User: The target is PTS sugar transporter subunit IIA from Liquorilactobacillus: MTRLFSLNHIFLNQNLVTKDQVFRYLAQKAVELSLGEDDKLIFDAFQQRELQSSTGMQNGIAMPHAISADILQPGVIYISLSKSINDWVTFDDTKVNKVVALLAPKDEVKQHLETLSEFASSLIDDEKRQSLDKCKTASEVFNLLKLGGD

The starting nanobody, numbered sequentially along its chain, is: QVQLQESGGGLVQAGDSLRLSCAASGRTFSNMVFGWFRQAPGKEREFVAGIILIGGSTHYADFVKGRFTISRDNVKNTVYLQMNSLKPEDTAVYYCAASHIPLDLEDDEYYLYWGQGTQVTVSS

Modelled complex:
């Protein structure tokens, strides 16, 4: 079974300074991780979702997502940023420094929806968020954020 | 686990207003996404309006044209759909739906929890 989240989906301390740079990076990594084949189309999918409303949440976290026929395998990518970026509007005016990206083929979202929803709900927890700030390795992030494999 | 209960439907005349309510029970209300959908006899269920409770961002189907307003009351754990200037074409069963992730708000497949529906009938 394909896991939604694994150690090689975690990219710490990235020097990305705009939202579009993050979307470009995510699209390139999605191809490297075999989640899709065409990084231009995946980038466009992130942008099209963002046009509906900002995916900046709160507490420095953004949850961009690409739900599209251009995604071949579902997956979650975690990025921590070396500096907060200013152009990702959030609900509480915090600046984004953690990115949790969701990618899925349109027909596979439903079967993972409960797991993704529980994960998203937990990111609001102050204690878990503060623990993420202390993580120095991909293993620490993975152990803290563990998503169920089905 | 979240349970949703719609209320406020009924029979009205064209031009009237109604307010639908969706009471949520169970898990945390404040971090949810809510959508209103409707289904007329012989038609597919369609998106009406949605709200992302964190931040209060709202979204409307094109046919709403400013006639409907989605809102919330965090104390009562309730989401509302205010429907003004009702038309016979608005006759349908209206459903409240919810999820924890603001995926495509217009796609009913991305909502985990559903109410049983409330009938709205608009006579000419």
């Amino acid at each position: 079974m394909t896991r939604l989240f694994s150690l090689n989906h975690i990219f710490l301390n990235q020097n990305l300074v705009t939202k579009d740079q993050v979307f470009r990076y995510l699209a390139q990594k999605a191809v490297e991780l075999s989640l899709g084949e065409d990084d231009k189309l995946i980038f466009d999918a992130f942008q099209q979702r963002e046009l509906q409303s900002s995916t900046g949440m709160q507490n420095g976290i953004a949850m961009p997502h690409a739900i599209s026929a251009d995604i071949l395998q579902p997956g979650v990518i975690y990025i921590s940023l070396s500096k907060s970026i200013n152009d990702w509007v959030t609900f509480d005016d915090t600046k984004v420094n953690k990115v949790v990206a969701l990618l899925a083929p349109k027909d596979e979202v439903k079967q993972h929806l409960e797991t993704l929803s529980e994960f998203a709900s937990s990111l609001i927890d102050d204690e878990k968020r503060q623990s993420l700030d202390k993580c120095k390795t991909a293993s620490e992030v993975f152990n803290l954020l563990k998503l169920g494999g089905d | 686990q979240v349970q949703l209960q719609e209320s406020g439907g009924g029979l009205v005349q064209a031009g009237d207003s109604l307010r639908l309510s969706c009471a949520a029970s169970g898990r945390t209300f404040s971090n949810m996404v809510f959508g209103w959908f409707r289904q007329a006899p012989g038609k597919e269920r369609e998106f009406v309006a949605g709200i992302i409770l964190i931040g209060g961002s709202t979204h409307y189907a094109d046919f709403v044209k400013g006639r409907f307003t989605i809102s919330r009351d965090n104390v009562k754990n309730t989401v509302y759909l205010q429907m003004n200037s009702l038309k016979p074409e608005d006759t349908a069963v209206y459903y409240c739906a919810a999820s924890h992730i603001p995926l495509d708000l217009e796609d009913d497949e991305y909502y985990l929890y559903w109410g049983q529906g409330t009938q709205v009938t608009v006579s000419s």

Reply: All structures and binding effects here are computational predictions, not experimental measurements.

User: Would a candidate with Y110W in CDR3 outcompete the starting nanobody?

Reply: Plausibly not; the predictions look evenly matched. Neither can be placed reliably on the target, so contacts offer no explanation. The starting design remains the current lead.

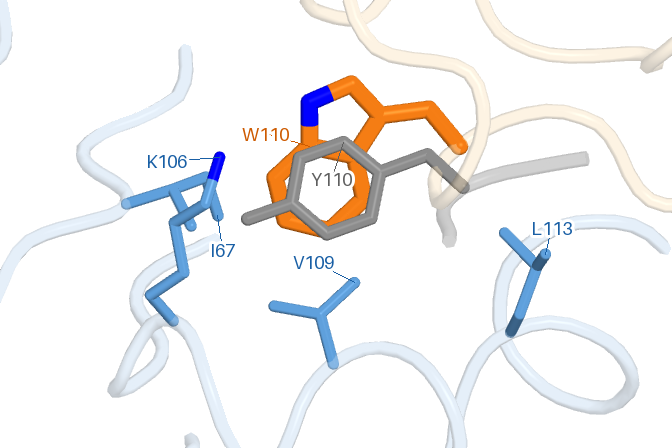
Y110W is shown near target I67, V109 and L113, with the old side chain gray, the new one orange and target residues blue. Each close-up shows one of several predicted models, with close polar atoms joined by dashes; the text follows the consensus of the predictions, so the two can differ.

User: Do G55L in CDR2 and L103N in CDR3 disrupt association?

Reply: Yes, predicted association suffers, and the pair is dropped. One adds a hydrophobic side chain and the other makes one polar, but the binding geometry is too uncertain to explain the loss.

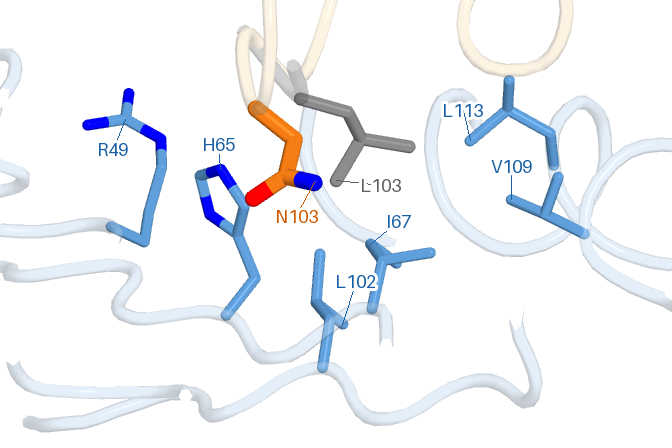
L103N is shown near target R49, H65 and I67.

User: Is a candidate with P102S, L103E, E109K and Y110R a stronger binder?

Reply: No, it is predicted to be weaker, so the current lead stays. These substitutions remove a proline and rearrange the charges of CDR3, but no dependable model of the complex shows which change matters.

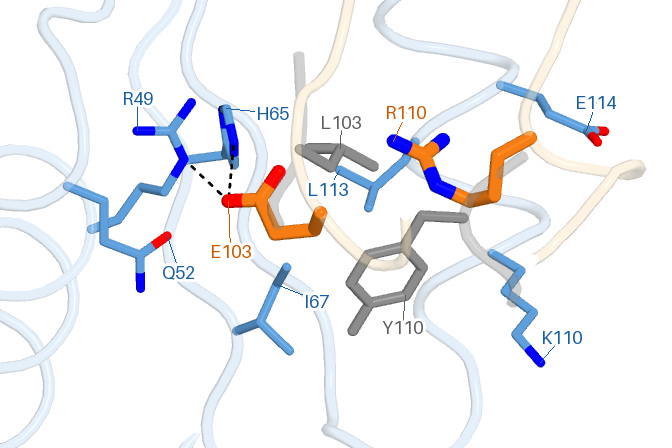
L103E and Y110R are shown with target R49, I67, K110 and E114.

User: Which direction does binding move with L53G and I54P in CDR2, plus H100Y and P102S in CDR3?

Reply: Upward, by prediction, and this becomes the current lead. The previously unplaced nanobody now has a defined site. Its Y100 lays an aromatic ring against the target's helical S117, A120, S121 and I124, and its S102 makes a backbone hydrogen bond to target R49. In CDR2, P54 rests on target F91, a common proline-aromatic pairing, while G53 grazes target S53. All four carry forward, though none can be credited alone.

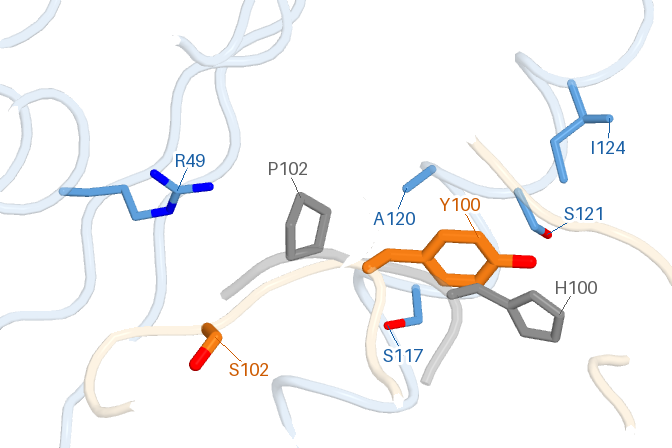
H100Y and P102S are shown with target R49, S117, A120, S121 and I124.

User: Are S30F in CDR1 and Y110F deleterious to binding?

Reply: No, they are computed to be neutral, and neither is kept. Binder position 30 meets target F91 either way. F110 retains target I67 and V109 and adds L113, suggesting the tyrosine hydroxyl is dispensable, while binder F29 loses target A120.

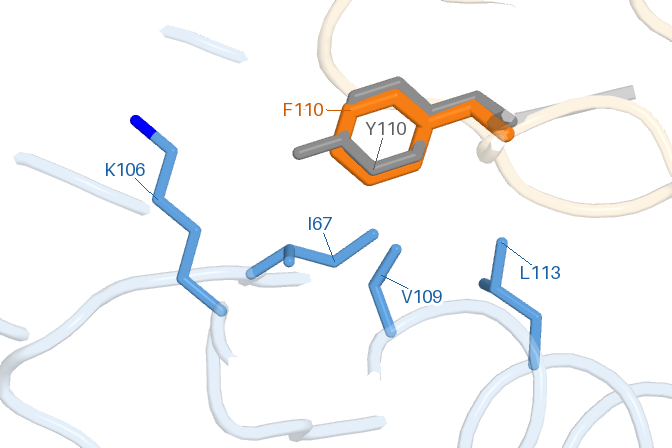
Y110F is shown with target I67, V109 and L113.

User: Is the L112G candidate worse at binding than the current lead?

Reply: Yes, it is predicted to be worse. In CDR3, L112 lies against target L113 and E114. Glycine removes that packing surface and may loosen the loop, and the nanobody's placement becomes uncertain.

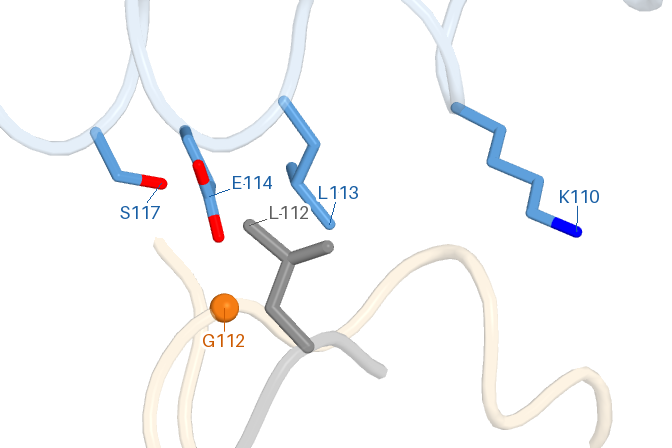
L112G is shown with target K110, L113 and E114.

User: Would a candidate with F29Y in CDR1 and I101D in CDR3 outcompete the current lead?

Reply: No, it is expected to lose by a wide margin. Binder F29 contacts target M57, A120, L123 and I124, and binder I101 contacts target H65, L102, L113 and L116. Both patches are largely hydrophobic, so burying a hydroxyl or a charge is probably costly. No reliable binding arrangement survives, and the two effects cannot be separated.

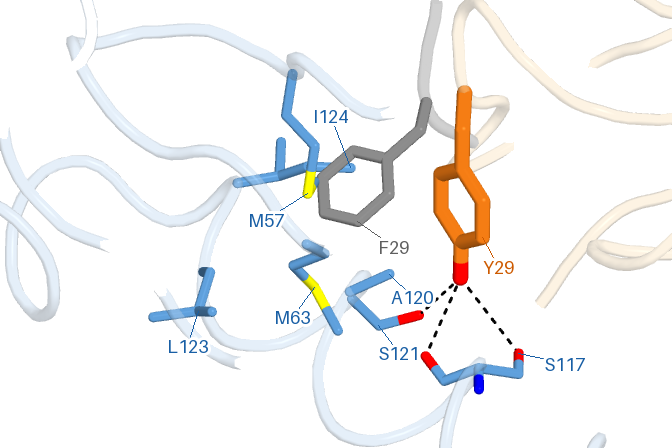
F29Y is shown with target M57, A120, L123 and I124.

User: Does F29V, with S99W, Y100K and Y110M in CDR3, disrupt association?

Reply: Yes, modelled association is severely disrupted. The binder gives up three aromatic rings that lie against the target and gains a bulky one at position 99, which had no consistent contact. Lost packing or crowding could explain why it no longer docks convincingly.

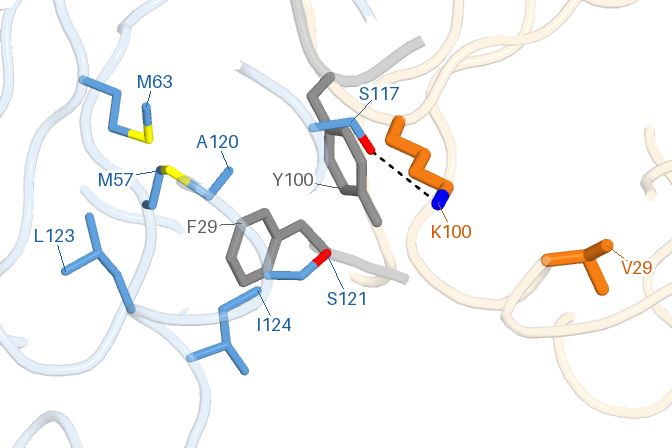
Y100K and F29V are shown with target M57, S117, A120 and I124.

User: Is the I101F candidate a stronger binder?

Reply: No, it is predicted to bind about as well, so I101 stays. Phenylalanine keeps isoleucine's partners and reaches target S117 and A120, while binder S102 gains a hydrogen bond to target Q52. However, binder Y100 loses target I124 and binder Y110 loses target I67, perhaps cancelling those gains.

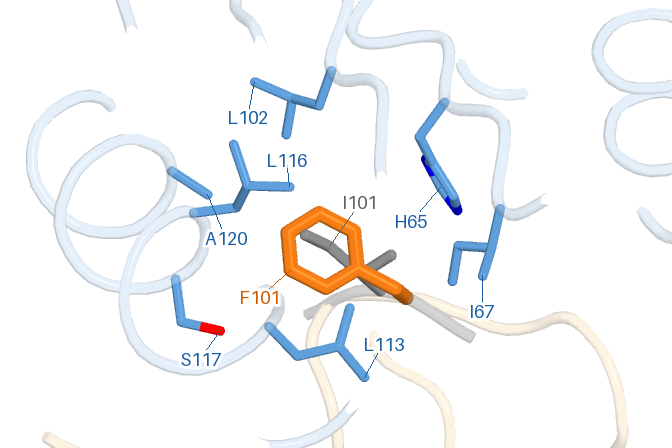
I101F is shown with target H65, L102, L113 and L116.

User: Which direction does binding move with E109Y in CDR3?

Reply: Downward, in the predictions. Tyrosine keeps glutamate's contact with target V109, adds packing against K110 and hydrogen-bonds to the target backbone at D107 and K110. Binder Y111 also gains a backbone hydrogen bond to target K110. But in CDR1, R27 loses target I124 and F29 loses target A120 and L123, which may outweigh the local gains.

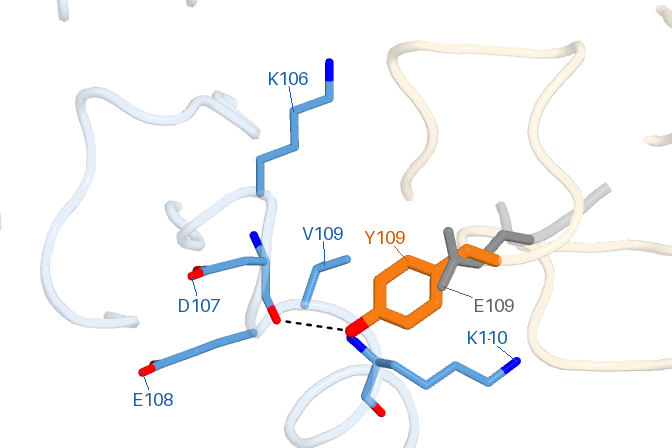
E109Y is shown with target D107, V109 and K110.

User: Are G55L and S57V in CDR2 deleterious to binding?

Reply: No, they are predicted to be advantageous, and both join the current lead. Binder S57's hydrogen bond to the backbone of target Q52 gives way to light valine contact with Q52 and S53, and position 55 has no consistent partner before or after. Binder P54 gains target V89, while binder R27 and F29 lose target I124 and A120, respectively. These mixed changes do not clearly explain the gain.

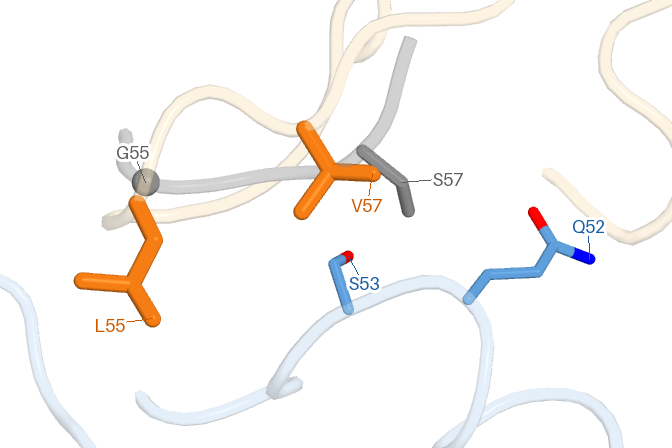
S57V and G55L are shown with target Q52 and S53.

User: Is a candidate with P54I and V57I in CDR2, plus S99I and D107N in CDR3, worse at binding?

Reply: Yes, it is computed to be far worse. Binder P54 fits against target S54, V89, T90 and F91, whereas isoleucine keeps only F91. Binder I99 picks up target L113, and positions 57 and 107 change little. In CDR1, F29 loses target M57 and I124, and N31 loses target F91. Proline's compact ring may help seat both loops, though its effect is not isolated.

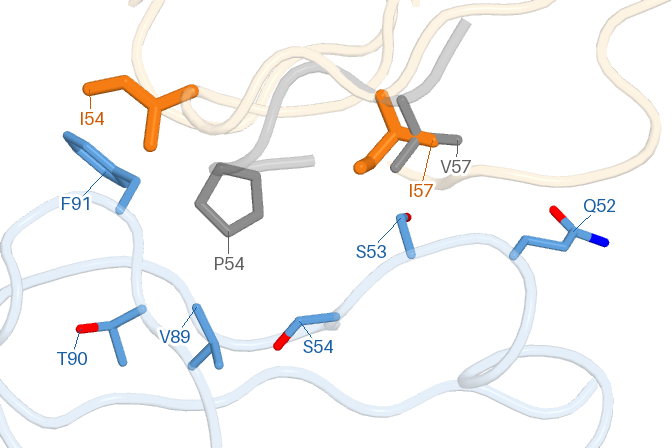
P54I and V57I are shown with target Q52, S53, V89 and F91.

User: Would a candidate with L103N alone outcompete the current lead?

Reply: Yes, the predictions suggest it would, and it takes over as the current lead. Asparagine gives up leucine's packing on target R49 but keeps the contact with I67 and the backbone hydrogen bond to Q52. Binder S102 also gains a hydrogen bond to target Q52, so a smaller, polar neighbor may suit this partly polar edge. L103N and G55L together hurt predicted binding in the starting design, so the benefit probably depends on the intervening substitutions.

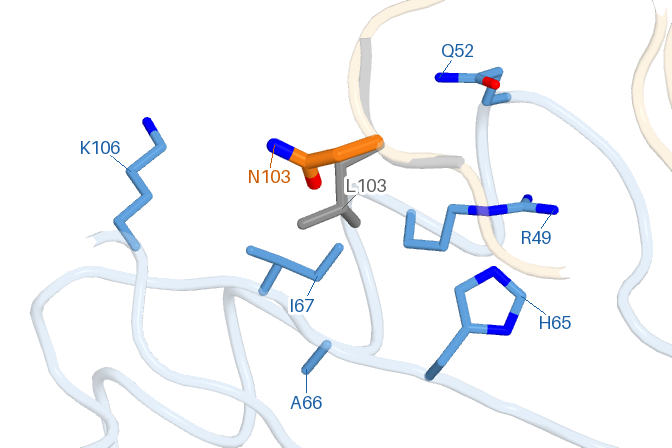
L103N is shown with target R49, Q52 and I67.

User: Do S30R, I52P, G53L and Y100L, spanning all three CDRs, disrupt association?

Reply: Yes, predicted association is disrupted. Binder Y100 covers target S117, A120 and S121, but leucine reaches only S121. R30 merely brushes target F91, which binder L53 now leans on, and P52 keeps target S53. Binder T28 and N31 gain target I124, yet F29 loses target M57 and I124, and P54 loses target S54. No single substitution can be blamed.

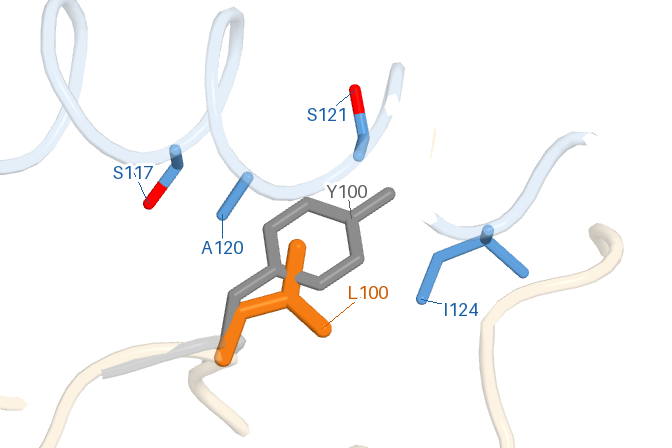
Y100L is shown with target S117, A120 and S121.

User: Is a candidate with N31H in CDR1, P54F in CDR2, and Y100F and L105E in CDR3 a stronger binder?

Reply: No, it is expected to be much weaker. H31 trades target F91 for G56 and M57, hydrogen-bonding to the G56 backbone. F54 loses target S54, and F100 exchanges target S117 and A120 for I124. Binder position 105 loses its faint contact with target Q52, and L55 leaves target V89, which it touches in the current lead. Larger rings may unseat the binder from the target's loops.

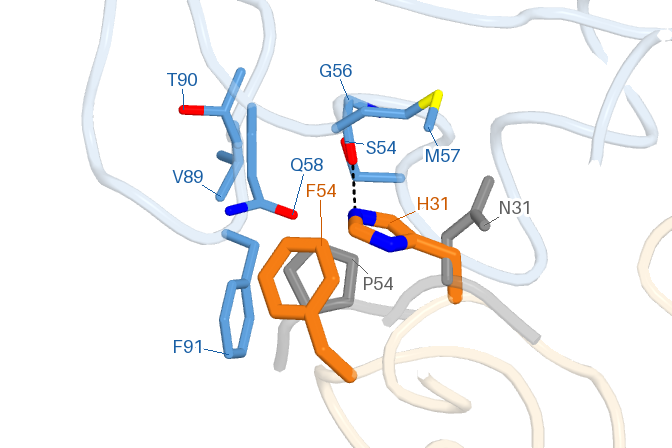
P54F and N31H are shown with target G56, M57, V89 and F91.

User: Which direction does binding move with G53L alone?

Reply: Downward, as modelled. This CDR2 glycine skims target S53, S54 and F91, while leucine finds no lasting partner. Binder P54 loses target S54 and T90, although binder I52 gains target Q52 and S102 switches a hydrogen bond from target Q52 to R49. Glycine probably gives the neighboring proline room to settle.

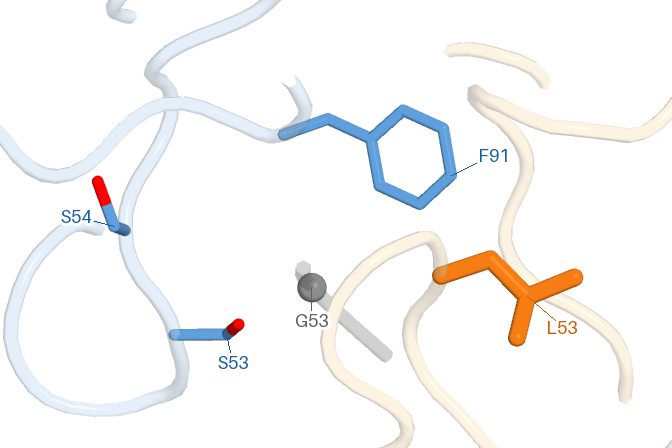
G53L is shown with target S53, S54 and F91.

User: Which design is best overall, and what does this target want from a binder?

Reply: The best carries L53G, I54P, G55L, S57V, H100Y, P102S and L103N. It has a confidently modelled interface and is predicted to bind far better than the start: QVQLQESGGGLVQAGDSLRLSCAASGRTFSNMVFGWFRQAPGKEREFVAGIIGPLGVTHYADFVKGRFTISRDNVKNTVYLQMNSLKPEDTAVYYCAASYISNDLEDDEYYLYWGQGTQVTVSS

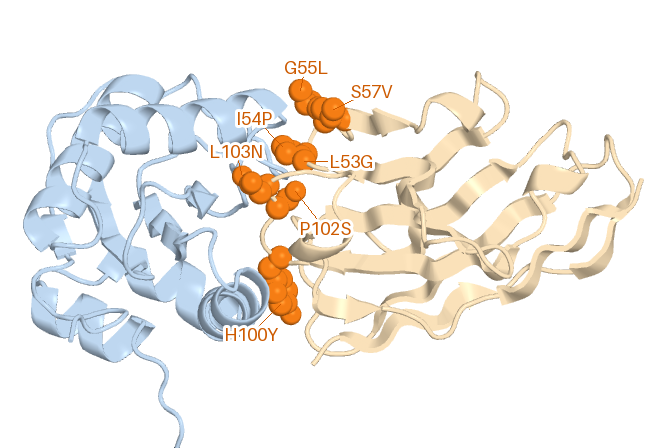
The final complex is shown with the target pale blue, the binder pale orange and the substituted side chains as orange spheres.

The predictions favor hydrophobic side chains against the target's nonpolar patches: F29 on target M57 and I124, isoleucine or phenylalanine at 101 on target L102, L113 and L116, an aromatic ring at 110 on target I67 and V109, and L112 on target L113. They also favor Y100 along the target helix around A120, and compact G53 and P54 beside target F91. With that arrangement in place, the L55 and V57 pair is preferred, as are polar S102 and N103, which hydrogen-bond to target Q52.

They disfavor leucine at binder position 53, tyrosine at 109 and glycine at 112. Combined substitutions also caution, less directly, against charges at 100 or 101 and against replacing F29 or P54. New contacts in one loop are best weighed against those lost in the others.